The target is a YecA family protein from Stenotrophomonas, or possibly one domain of it. The site is mostly helical, with aromatic and other nonpolar side chains interspersed with acidic ones.

Target sequence: MALIALDDPRWAELQHAYGAADDIPELLANISIPKNERSEDDPIEDTWHELWSSLCHQGDVYSASFAAVPHIVNALLLQPKPLTFDFVGLPISIEMERREAGIALPDIAEPEYSEALHRLAKFAGSVVMEKHDFSTSTCLLTALALEHGNAAAAWVLAFVVSGERDEMEEAMELFRNR

The starting design is a 75-residue minibinder: MDELLKLINDPELVQRAIDLRDAIRNNTFEFRDAFKFLKRVSDQKDEQTRRAGLAVALELMKAQWRRFLPNKYPQ

The binder's third helix lies against target residues from F159 to F175, while its fourth helix and tail reach across W155 and F85 to W52 and H49. All structures and binding effects here are computer predictions, not measurements. Each variant is made from the best design so far, called the template, and compared with it.

The first substitution is W65->Y, in helix 4. The tryptophan touches target F85, M96, W155, A158 and V161 and hydrogen-bonds to S93. The variant is predicted to bind worse. No reliable pose emerges, but the smaller tyrosine may fill this pocket less well in this design.

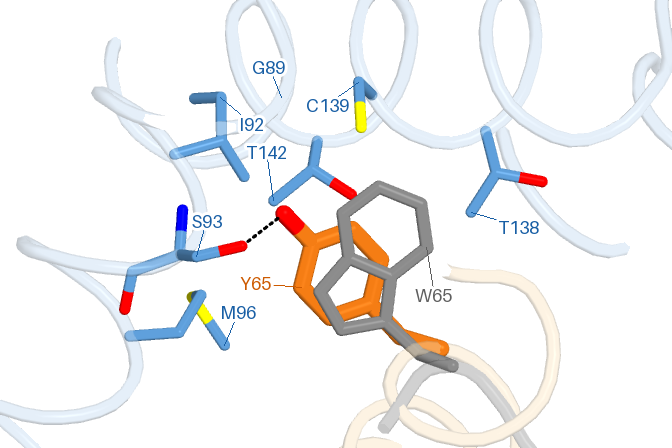
W65->Y, with the old side chain in gray, the new one in orange and target residues including I92, S93 and M96 in blue. Each close-up shows one of several predicted models, with close polar atoms joined by dashes; the text goes by what most predictions agree on, which may be fewer bonds.

F31->P/R32->D changes two neighbors in helix 3. F31 rests on target F159, S162, G163, E167 and M168, and R32 forms a salt bridge with target E170. The modelled interaction gets weaker, and the new contacts are uncertain. Either change could be responsible: proline removes an aromatic ring and constrains the backbone, while aspartate brings a negative charge toward another.

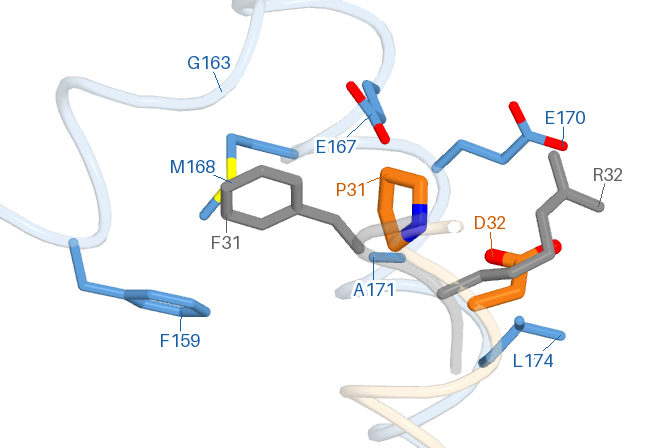
F31->P/R32->D laid onto the template's pose, near target F159, M168 and E170.

R32->E alters only the arginine that pairs with target E170. This is predicted to impair binding. The model cannot place the variant with confidence, but glutamate suits helices well, so trading attraction for repulsion is the likelier cause.

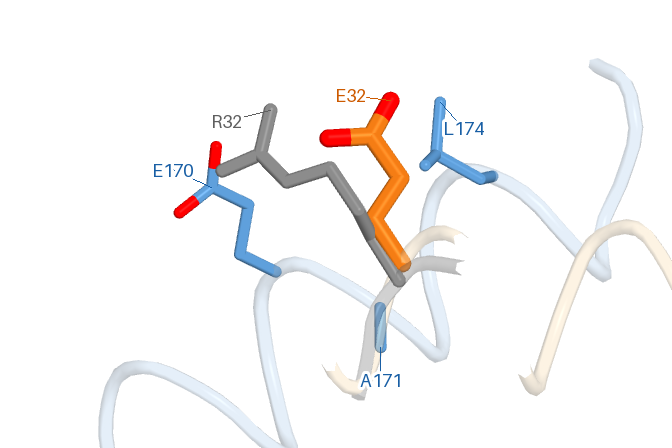
R32->E overlaid on the template's pose, with target E170, A171 and L174.

In helix 4, R66->A replaces an arginine that lies against target Q58 and G59 and makes a salt bridge to E97. By the model, this variant is less likely to bind. Its pose is unsettled, though alanine has neither the reach nor the charge to keep that bridge, which probably explains the loss.

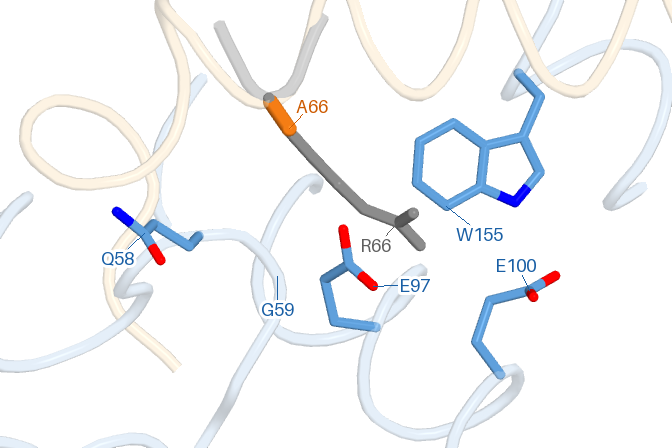
R66->A on the template's pose, beside target Q58, G59 and E97.

K36->I/R66->A combines that alanine with a change to the helix 3 lysine touching target L174. Predicted binding is worse than the template's. With no dependable structure, isoleucine's own effect is unknown; it apparently does not make up for the missing arginine.

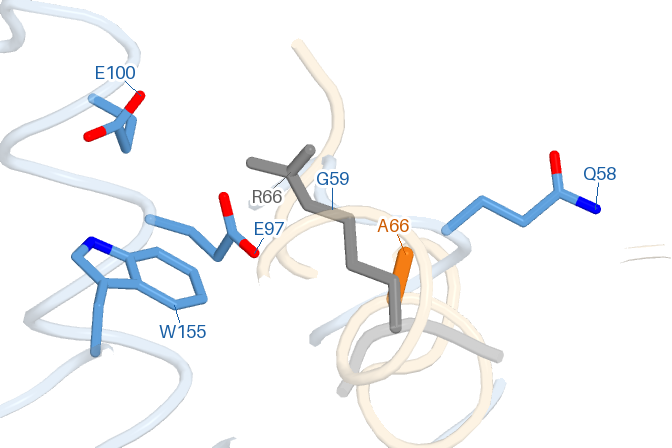
The R66->A substitution of this pair, placed on the template's pose near target Q58, E97 and E100.

K39->I/W65->Y changes a helix 3 lysine that leans on target F175, along with the tryptophan in the pocket by target S93. The pair is predicted to impair binding and yields no trustworthy pose. Since W65->Y alone is unfavorable on this template, the result says little about isoleucine.

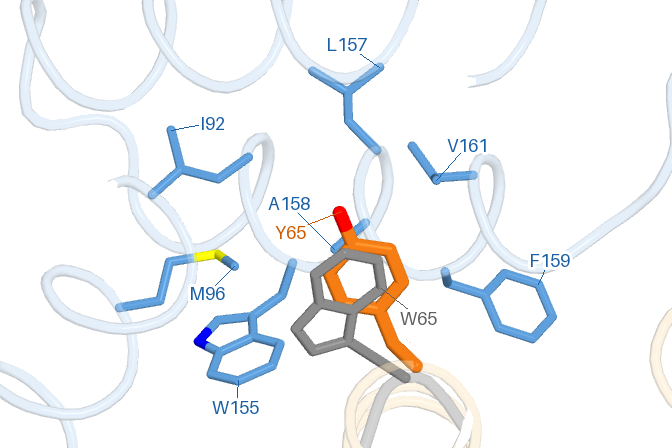
W65->Y superimposed on the template's pose, among target M96, W155, A158 and V161.

F31->Q/M61->V involves two binder residues that share target F159. F31 also reaches target M168 and its neighbors, while M61, in helix 4, meets target V156. The modelled interaction weakens. New contacts cannot be assigned, but a polar glutamine and a shorter valine plausibly cover this nonpolar surface less well. Their effects cannot be separated.

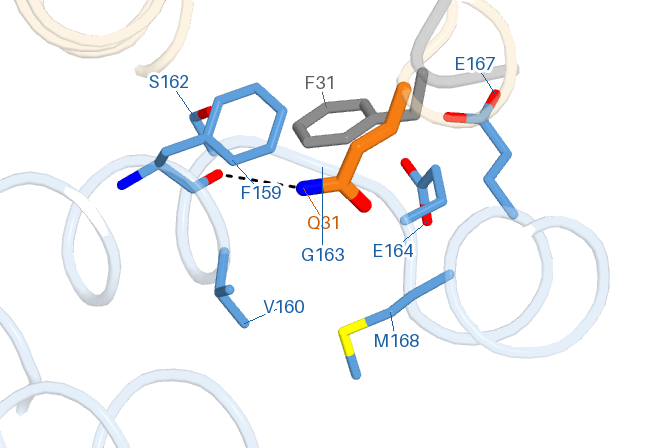
F31->Q with target residues including F159, S162, E167 and M168.

Next comes Q64->K/Q75->M. Q64 sits in helix 4 against target F159, and Q75, at the end of the tail, just grazes target H49. This variant is predicted to bind better and becomes the template. K64 keeps the F159 contact and adds a hydrogen bond to the backbone of target S162, while M75 settles against H49. Lysine's longer reach and methionine's affinity for ring faces could each contribute to the predicted gain.

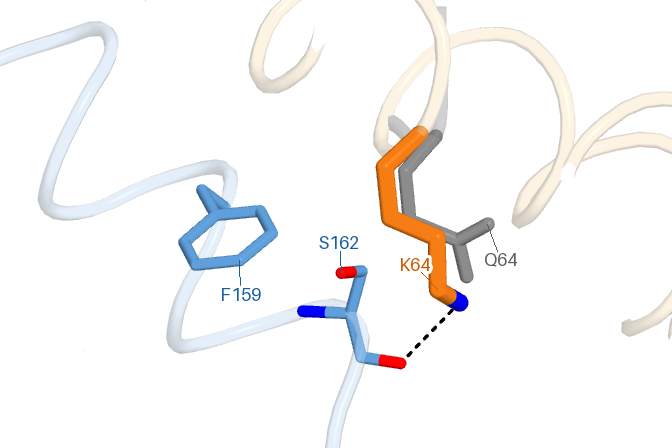
Q64->K beside target F159 and S162.

K39->D/K62->F removes two lysines. K39 touches target F175, close to the positive charge of target R178. K62, in helix 4, lies along target W155 and forms a salt bridge with E100. The variant is predicted to bind far worse, with no clear pose. Aspartate might be expected to suit R178, so the lost bridge is a natural suspect, but poorer packing against F175 could matter too.

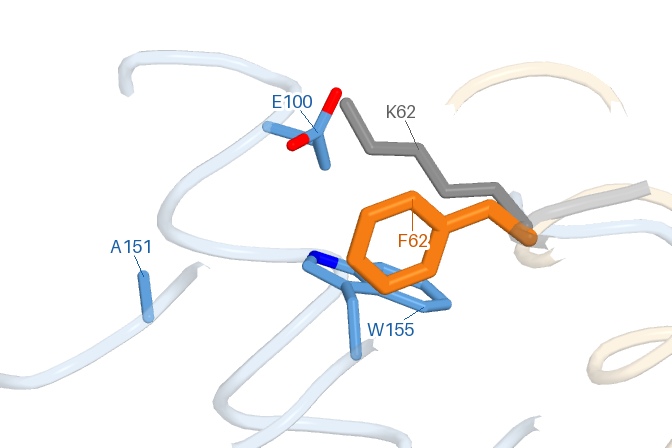
K62->F laid onto the template's pose, with target E100, A151 and W155.

W65->Y is now made on the template carrying K64 and M75. Here the tryptophan contacts target F85, W155, A158 and V161, and both touches and hydrogen-bonds to S93. The modelled interaction gets much weaker. Tyrosine's placement is uncertain; presumably it cannot replace what a well-seated tryptophan provides.

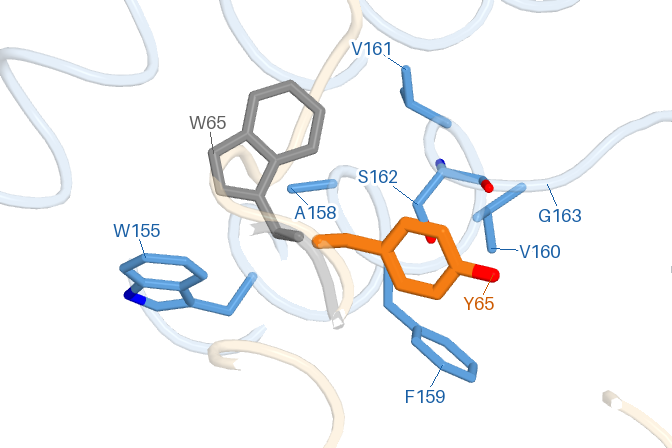
W65->Y overlaid on the template's pose, near target W155, A158 and V161.

At the end of helix 4, K72->N shortens a lysine that rests on target F85. The model rates this variant less likely to bind and gives no firm picture of its contacts. Lysine's hydrocarbon stem can lie along an aromatic ring, which the short, polar asparagine probably does less well.

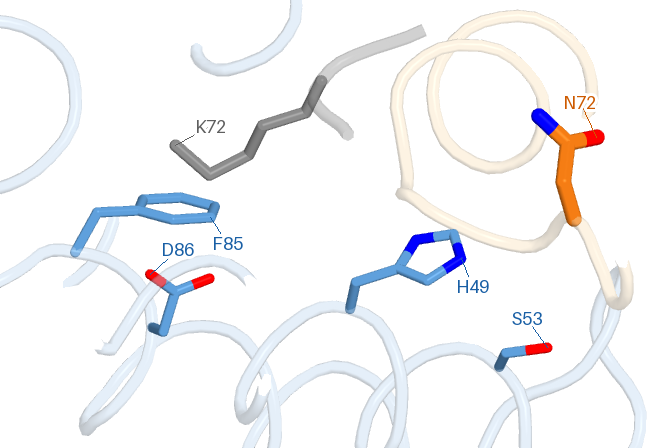
K72->N on the template's pose, with target H49, S53, F85 and D86.

F29->Y/F31->T changes two phenylalanines that meet target F159, one in the loop before helix 3 and one spanning the patch out to target M168. Binding is predicted to suffer, and the pose is unresolved. Proline, glutamine and threonine at position 31 have all appeared in poorer variants. That suggests the ring matters, although each comes with a second substitution.

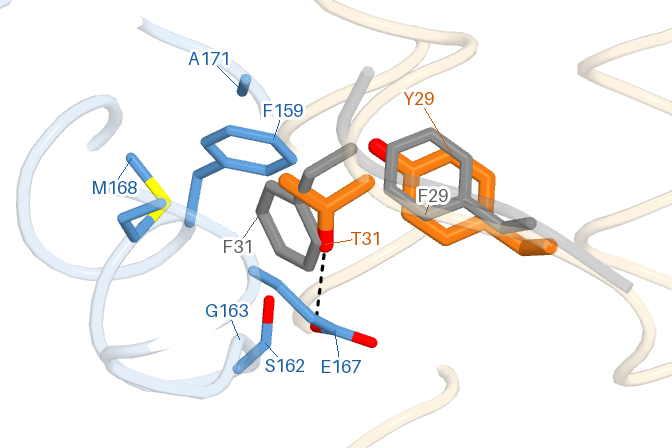
F29->Y/F31->T near target F159, S162, E167 and M168.

A34->F/K39->I lies within helix 3. A34 scarcely reaches target F159, and K39 sits on target F175 near R178. The pair is predicted to improve binding, and both substitutions are carried forward. F34 now presses against F159, and I39 contacts L174, F175 and R178. Elsewhere, binder R32 regains its bridge to target E170, and binder W65 stops packing against target S93. Filling a gap and relieving a repulsion between positive charges are both plausible sources of the gain.

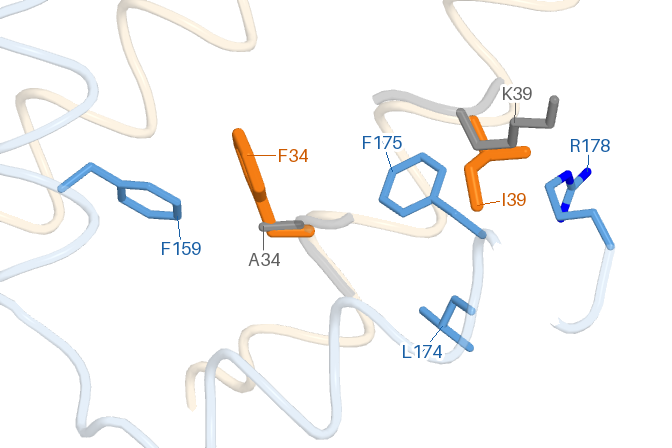
A34->F/K39->I with target F159, L174, F175 and R178.

P70->R replaces a helix 4 proline that has no consistent contact with the target. The modelled interaction gets stronger, so R70 joins the template. The arginine touches target Q58, and nearby contacts shift: binder F68 gains target V161, binder P74 makes a backbone hydrogen bond to target H49, and binder M75 reaches target H57. Binder W65 loses its hydrogen bond to S93. Removing proline's backbone constraint may let the helix end and tail seat differently.

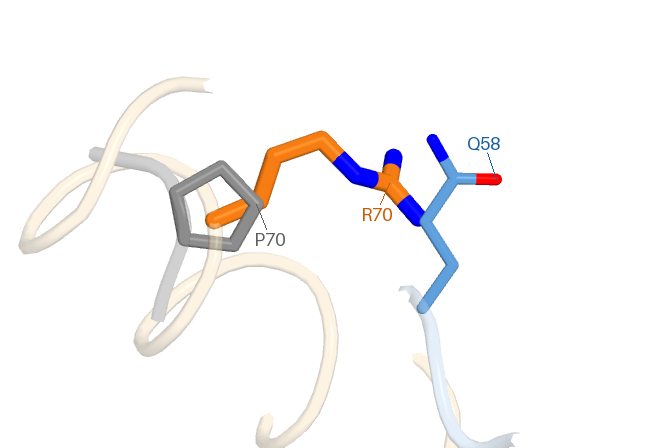
P70->R beside target Q58.

On this template, W65->Y replaces a tryptophan that touches target F85, W155, A158 and V161. The variant is predicted to bind better, and the tyrosine is kept. Y65 hydrogen-bonds to target S93 and nestles against M96, A158 and V161. Context probably explains the reversal. In the earlier templates where this substitution fares poorly, tryptophan already bonds to S93; here that bond is gone, and tyrosine restores it.

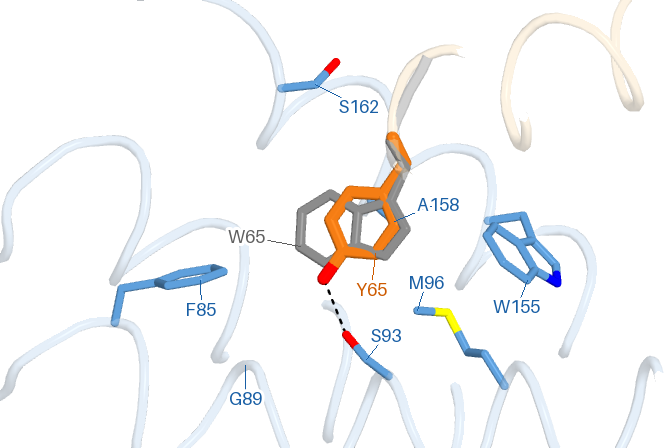
W65->Y among target F85, S93, M96, W155 and A158.

This variant is the best overall. It carries A34->F/K39->I/Q64->K/W65->Y/P70->R/Q75->M, has a confidently modelled interface and is predicted to bind far better than the starting design.

Final sequence: MDELLKLINDPELVQRAIDLRDAIRNNTFEFRDFFKFLIRVSDQKDEQTRRAGLAVALELMKAKYRRFLRNKYPM

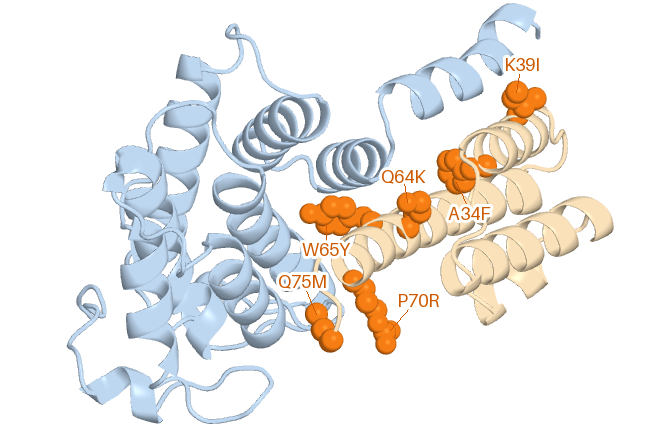
The final complex, with the target in pale blue, the binder in pale orange and side chains that differ from the start as orange spheres.

Against this target, the predictions favor broad nonpolar coverage. Binder F29, F31, F34 and M61 gather around target F159, while binder F35 and I39 extend the cover to target M168, L174 and F175. Binder F68, L69 and the long stem of K72 meet target F85, and binder Y73 lies among target W48, H49 and W52.

They also favor positive side chains at binder positions 32, 62 and 66, facing target E170, E100 and E97 respectively. Lysine at 64 with methionine at 75 does well, as does arginine in place of proline at 70. Position 65 appears to want an aromatic residue that can hydrogen-bond to target S93, with the choice of tryptophan or tyrosine depending on the surrounding design. The predictions argue against removing or reversing the charges in those salt bridges, shortening K72, or trading the rings around target F159 for small or polar side chains.